The target is thioredoxin from Desulfohalobiaceae.

Target sequence: MRTGEHGAEIKDLIASGVTLLDFSASWCGPCKAVEPVIEQLSQSYAGKAVIKKIDIDQHRDLAVQMGIQSVPTLIVFKDGQEKKRLIGAQSKDALQKALDAALS

Starting minibinder sequence: SRRFEELLEMAREIIELLRELGLNAEELQGEFGVAVREVDGKIYIAIPQGPGWGILDADTLTEENYRIARRNLRRLLRYLREQQ

Backbone model:
């Protein structure tokens, strides 16, 4: 993985369509519990939404800009607008509901 | 804030002791209820918050979170000093 992935690239990513950002950290046990759910959703929403894990240790400025105060924090965007912010580990159902709401 | 600076001072010593002792911070954070990391020269402190970890910040540090963090950092620091 390249070091120095820029927040501008992530902001371009969320600018159109539906995007789910998973703000996490390698030292965060509950973040690891969400990983299988994120993998499942990436597969089932392929072509419908972009789902991307953001490591706060590697993207400190972005995490600050987005007001990330805890991990995991999951945010759904539609066309650059924050639509839903989910604090803490989330079930697949909760994330599906948030994604489906943004897609509708 | 003076409170956040106090926490950072403890976190710096914890990081140094972990390095000196060859201990893994991730293995201890659950037991002591505090996570301490240094990334690119910046120190992060987090405490349990719901089903995750709350990241402490000087501008938003509450009295409650300060007291929890201070207690847990002191417990971890005492433990590490005893391992020397």
């Amino acid at each position: 993985m390249r070091t120095g992935e820029h927040g501008a690239e992530i902001k371009d990513l969320i600018a159109s369509g539906v995007t789910l950002l998973d703000f996490s950290a390698s030292w965060c046990g509950p973040c690891k519990a969400v990983e299988p759910v994120i993998e499942q959703l990436s597969q089932s929403y392929a072509g419908k939404a972009v789902i991307k894990k953001i490591d706060i240790d590697q993207h400190r400025d972005l995490a600050v800009q987005m007001g990330i105060q805890s991990v995991p924090t999951l945010i759904v965007f539609k066309d650059g607008q924050e639509k839903k912010r989910l604090i803490g580990a989330q079930s697949k159902d909760a994330l599906q509901k948030a994604l489906d709401a943004a897609l509708s | 804030s003076r409170r956040f600076e106090e926490l950072l001072e403890m976190a710096r010593e914890i990081i140094e002791l972990l390095r000196e002792l060859g201990l893994n911070a991730e293995e201890l954070q659950g037991e002591f209820g505090v996570a301490v990391r240094e990334v690119d020269g910046k120190i992060y402190i987090a405490i349990p918050q719901g089903p995750g970890w709350g990241i402490l910040d000087a501008d938003t540090l509450t009295e409650e979170n300060y007291r929890i963090a201070r207690r847990n950092l002191r417990r971890l620091l005492r433990y590490l000093r005893e391992q020397q």

All structures and binding outcomes described here are computed predictions, and none is an experimental measurement.

The first mutant, V to M at position 39 of the binder, ranks lower than the starting design. The site lies in the first strand. Neither sequence yields a reliable model of the complex, so no contact can account for the difference. The starting design remains the template.

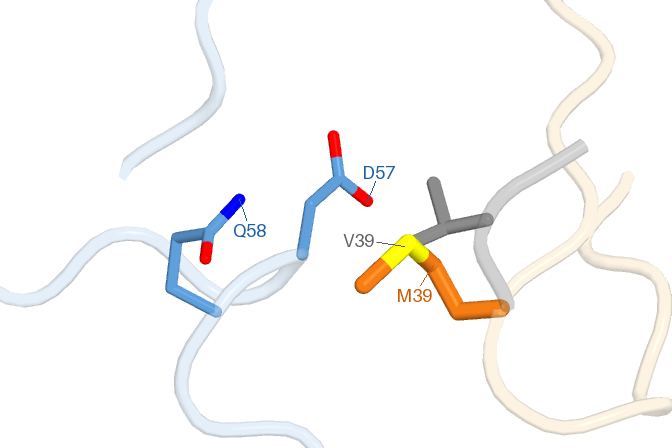
V to M at position 39 near target D57 and Q58, with the old side chain in gray, the new one in orange and target residues in blue. The close-ups each come from a single predicted structure, whose polar contacts are dashed; the text goes by what most predictions agree on, which may be fewer bonds.

With A to Q at position 35 and W to Y at position 53, predicted affinity rises sharply. A well-defined complex appears where there was none. Q35, in the first strand, rests against target W27. Y53, in the third strand, lies against target W27 and P30, and its backbone hydrogen-bonds to that of target V71. Both side chains plausibly help cover the target's tryptophan ring, but their contributions cannot be separated. This mutant becomes the template.

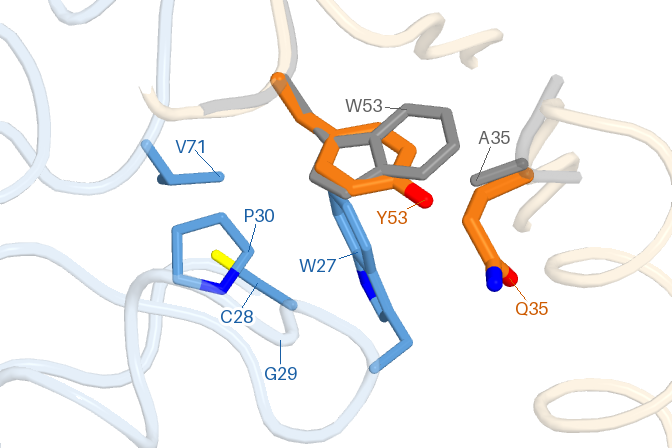
The replacements at positions 35 and 53, with target W27, C28, G29, P30 and V71.

Replacing P with D at position 51, in a binder loop, gives a mutant that ranks higher. The proline already touches target G88 and forms a main-chain hydrogen bond with target A89. Aspartate keeps both interactions and also packs against A89. Removing the proline ring may let the loop settle more closely on the target. D51 is carried forward.

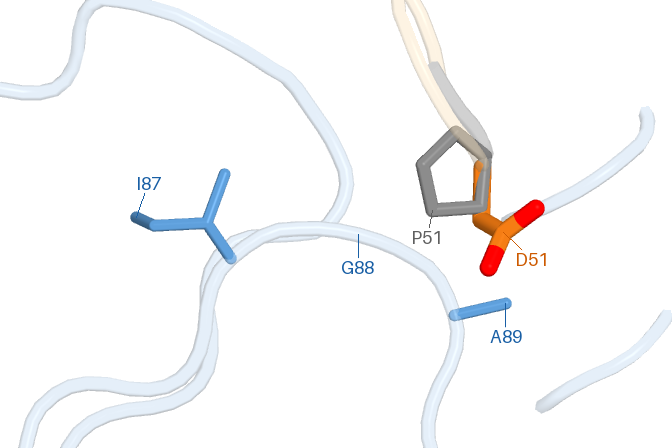
P to D at position 51, beside target I87, G88 and A89.

I to G at position 55 makes binding much less likely, by the model. In the template, this third-strand isoleucine packs against target Q69 and pairs with it backbone to backbone. With glycine, the binder can no longer be placed with confidence. Glycine offers no side chain for packing and favors strands poorly, and either could unsettle the pairing.

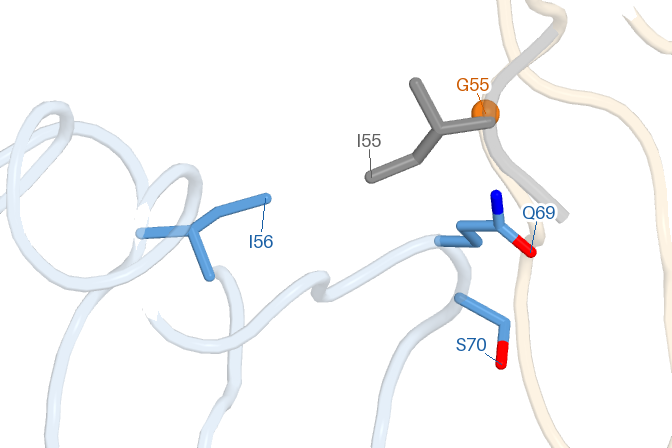
I to G at position 55, overlaid on the template's pose, with target I56, Q69 and S70.

A mutant combining Q to R at position 35 with I to F at position 55 ranks far lower. The template's contacts from Q35 to target W27 and from I55 to target Q69 give way to an uncertain binding mode. The longer, charged arginine or the bulky phenyl ring might fit poorly, but neither is tested alone.

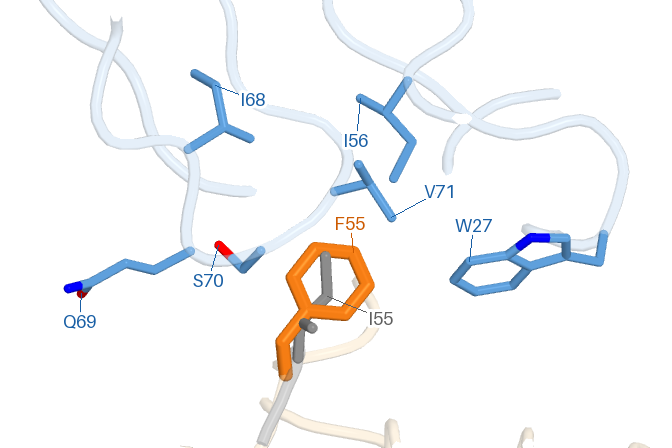
I to F at position 55, with target W27, I56, I68, Q69, S70 and V71.

Predicted affinity rises when G is replaced with I at position 54. Both residues only graze target Q69 and S70, so direct contacts do not explain the gain. A β-branched residue may stiffen the third strand between Y53 and I55, whose backbones bond to the target. I54 joins the template.

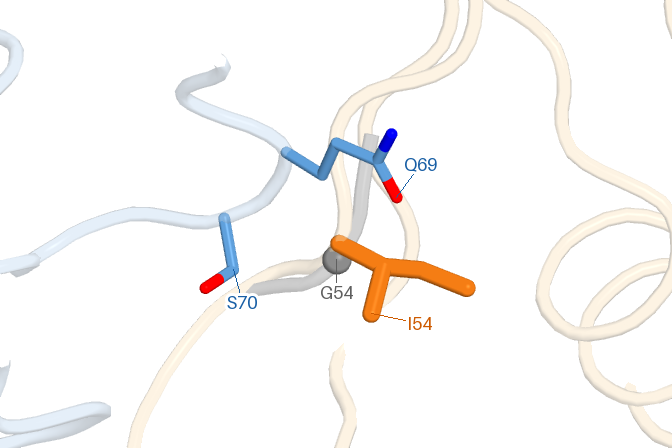
G to I at position 54, near target Q69 and S70.

D to V at position 51 leaves the ranking essentially unchanged. Like aspartate, valine sits against target G88 and A89 and keeps the backbone hydrogen bond to A89. Since a nonpolar residue does about as well, the earlier gain here probably owes more to losing proline than to adding a negative charge. The template retains D51.

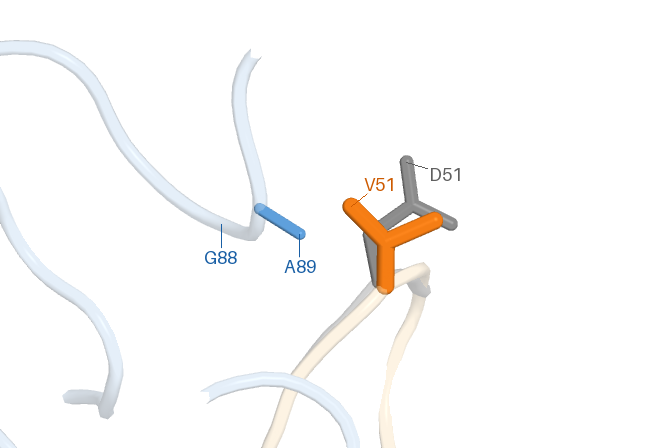
D to V at position 51, with target G88 and A89.

For V to F at position 39 together with D to N at position 51, predicted affinity falls steeply. N51 reproduces the contacts of aspartate. Position 39, however, trades valine's contact with target D57 for one between phenylalanine and target R60. Binder Y44 also loses its hydrogen bond to target W27 and its packing on target D57. This suggests that the larger ring disturbs the patch around Y44, although the two replacements are not separated.

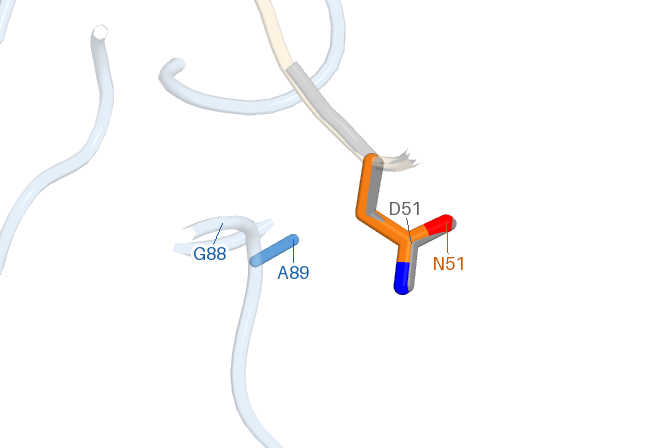
D to N at position 51, with target G88 and A89.

The mutant carrying Q to E at position 35 and Y to N at position 44 is far less likely to bind, by the model. Y44, in the second strand, both packs against and hydrogen-bonds to target W27 and D57. The smaller asparagine bonds to target D57 and R60 but leaves W27, and E35 makes no lasting contact with the target. Binder D51 also loses its packing against target G88 and A89. Uncovering W27 from both positions is a likely cause, with the share of each unknown.

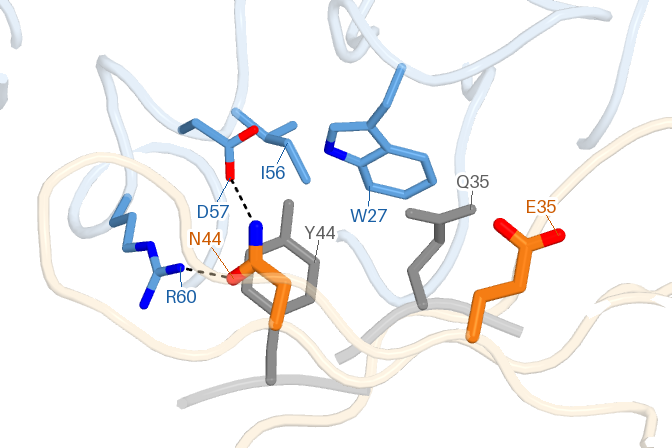
The replacements at positions 35 and 44, with target W27, I56, D57 and R60.

A to S at position 46 ranks lower than the template. Either residue, in the second strand, touches target W27, but the neighboring contacts change. Binder Y44 now leans on target R60, giving up its packing on W27 and its hydrogen bonds to target W27 and D57. A hydroxyl beside the tryptophan ring seems to suit this spot less well than a plain methyl group.

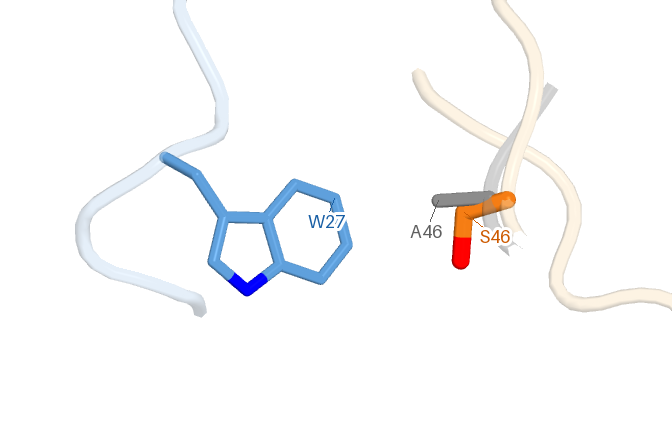
A to S at position 46, against target W27.

Predicted affinity holds about level with G to Q at position 52. The third-strand glycine only brushes target P30, V71 and P72, whereas glutamine packs against target S70 and hydrogen-bonds to it. Binder D51 also gains a hydrogen bond to the backbone of target A89. The new polar contacts may only repay the cost of shedding water and ordering a flexible side chain. G52 stays in the template.

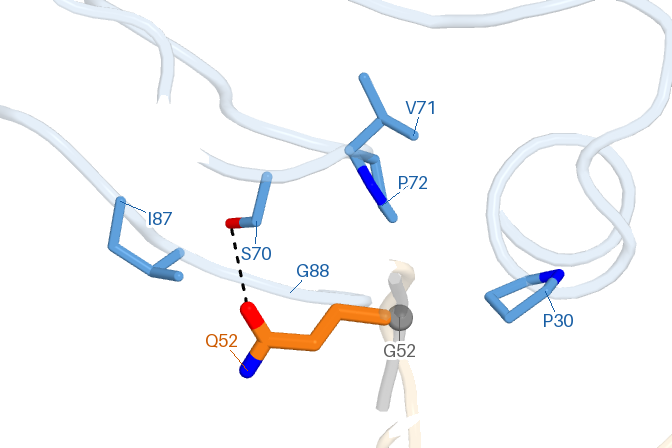
G to Q at position 52, with target P30, S70, V71, P72, I87 and G88.

Exchanging I for L at position 55 lowers predicted affinity. In the current template, isoleucine nestles among target W27, I56, Q69, S70 and V71. Leucine preserves the backbone bond to Q69 and the packing on W27, I56 and Q69, but loses S70 and V71. The two residues are isomers, so the site appears to select for side-chain shape as well as hydrophobicity.

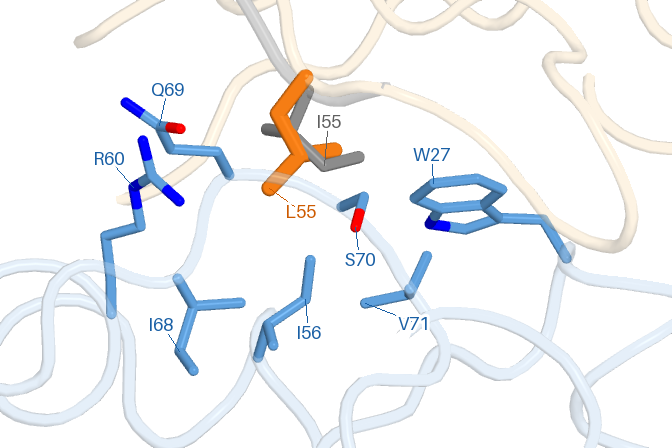
I to L at position 55, with target W27, I56, R60, I68, Q69, S70 and V71.

D to P at position 57 of the binder ranks far lower. This loop aspartate forms a salt bridge with target R60, which proline hardly reaches. A new contact between binder T60 and target Q69 does not compensate. The lost charge pair is the simplest explanation, though proline may also distort the loop.

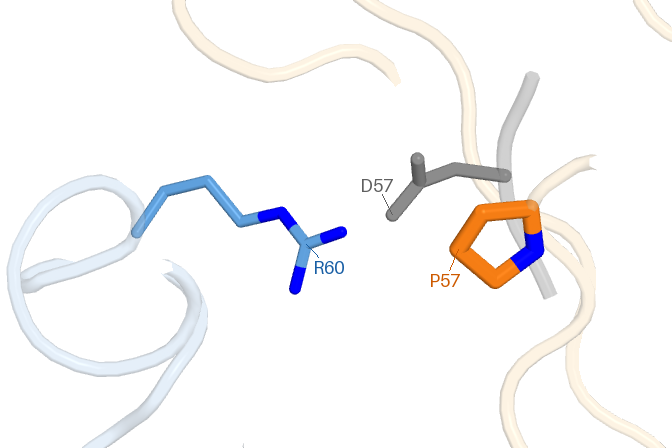
D to P at binder position 57, facing target R60.

When I is replaced with Y at position 55, the model makes binding much less likely. Tyrosine keeps the backbone bond to target Q69, packs on target W27, I56 and V71, and adds a hydrogen bond to target D57. It loses the packing on target Q69 and S70, however. Binder Y44 also turns to target R60, losing its hold on W27 and its hydrogen bond to target D57. The large ring appears to displace a well-placed neighbor.

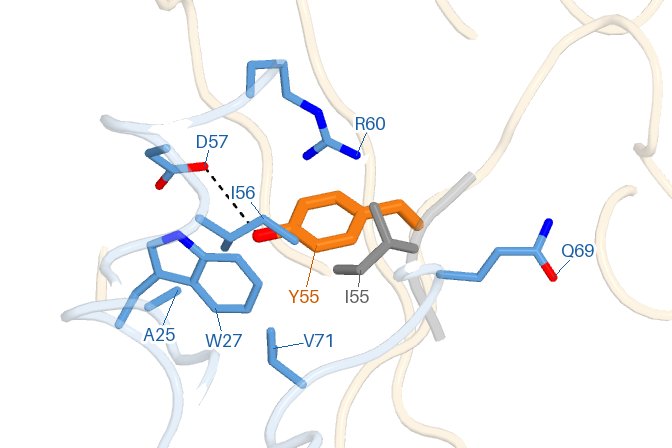
I to Y at position 55, with target A25, W27, I56, D57, R60, Q69 and V71.

Y to W at position 44 brings a large fall in predicted affinity. Tryptophan still hydrogen-bonds to target D57, but it packs on target R60 instead of W27 and D57, and the hydrogen bond to W27 disappears. Aromatic character alone is apparently insufficient. Tyrosine's size and hydroxyl seem suited to engaging both target residues at once.

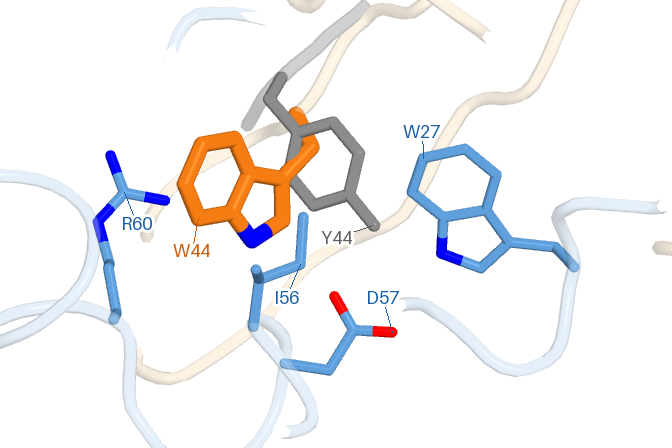
Y to W at position 44, with target W27, I56, D57 and R60.

Pairing Y to P at position 44 with D to N at position 51 gives a mutant that ranks lower. N51 again retains the contacts with target G88 and A89, while proline has no persistent contact in place of tyrosine's with target W27 and D57. Position 44 is thus the likelier cause, though it is not isolated. The contacts do not explain why this fall is milder than with tryptophan.

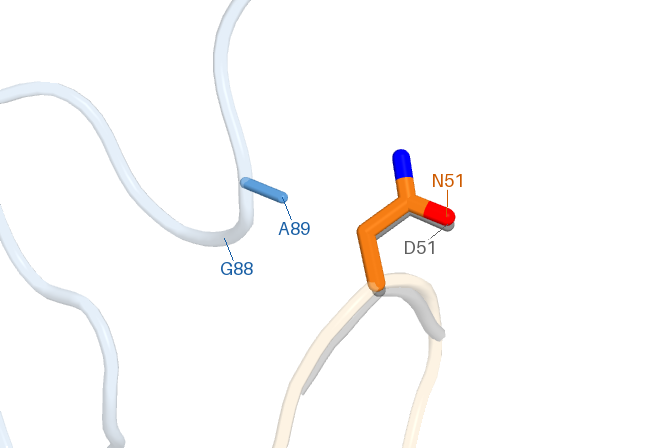
D to N at position 51, beside target G88 and A89.

R to K at position 75 makes binding about as likely as before, by the model. Neither residue, in the binder's second helix, keeps a stable contact with the target, and the positive charge is conserved. The template is unchanged.

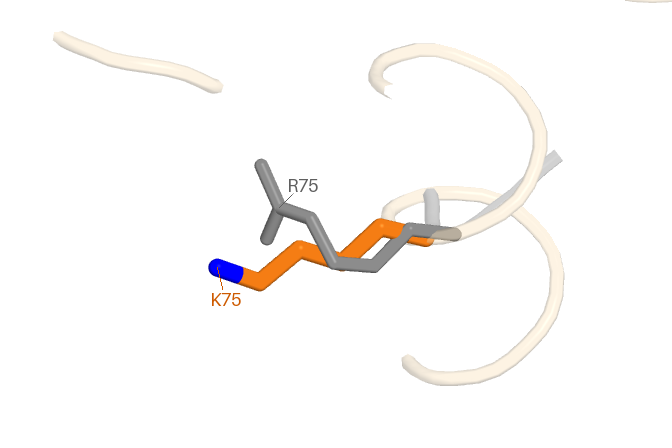
R to K at position 75, with no target residue close enough to be drawn.

The best design carries four replacements: A to Q at position 35, P to D at position 51, W to Y at position 53 and G to I at position 54. It ranks far higher than the starting design, and its interface is predicted with confidence.

Final sequence: SRRFEELLEMAREIIELLRELGLNAEELQGEFGVQVREVDGKIYIAIPQGDGYIILDADTLTEENYRIARRNLRRLLRYLREQQ

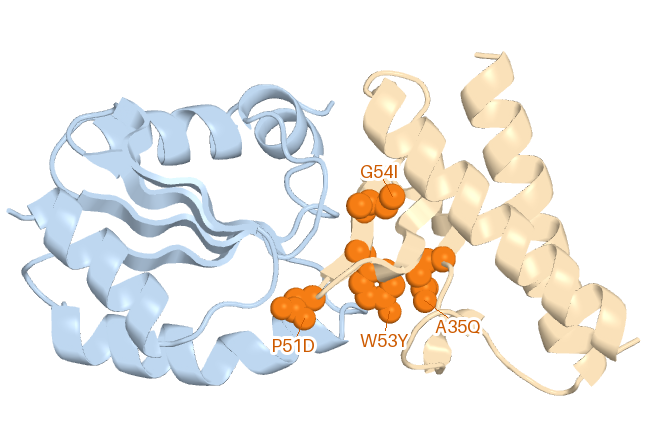
The whole final complex, with the target in pale blue, the binder in pale orange and side chains that differ from the start as orange spheres.

For this target, the predictions favor a binder that surrounds W27 and pairs a strand with the target backbone at Q69 and V71. Binder Q35, R37, Y44, A46, Y53 and I55 all lie against W27, and Y53 and I55 also supply the backbone pairing. The favored side chains are tyrosine at position 44, small nonpolar alanine at 46 and compact, β-branched isoleucine at 55. Q35 and Y53 are supported as a pair. Isoleucine is preferred to glycine at 54, and either aspartate or valine serves at 51, where the backbone bonds to target A89.

Around this core, the predictions favor an acidic residue at binder position 57, opposite target R60, and valine at 39, against target D57. Binder R37 forms a salt bridge with target D57, T60 touches target V64, and N65 hydrogen-bonds to target Q69, though none of these three is varied. The replacements to avoid are glycine, leucine or an aromatic ring at 55, proline at 51 or 57, and any that pull Y44 away from target W27, even when they add a hydrogen bond elsewhere.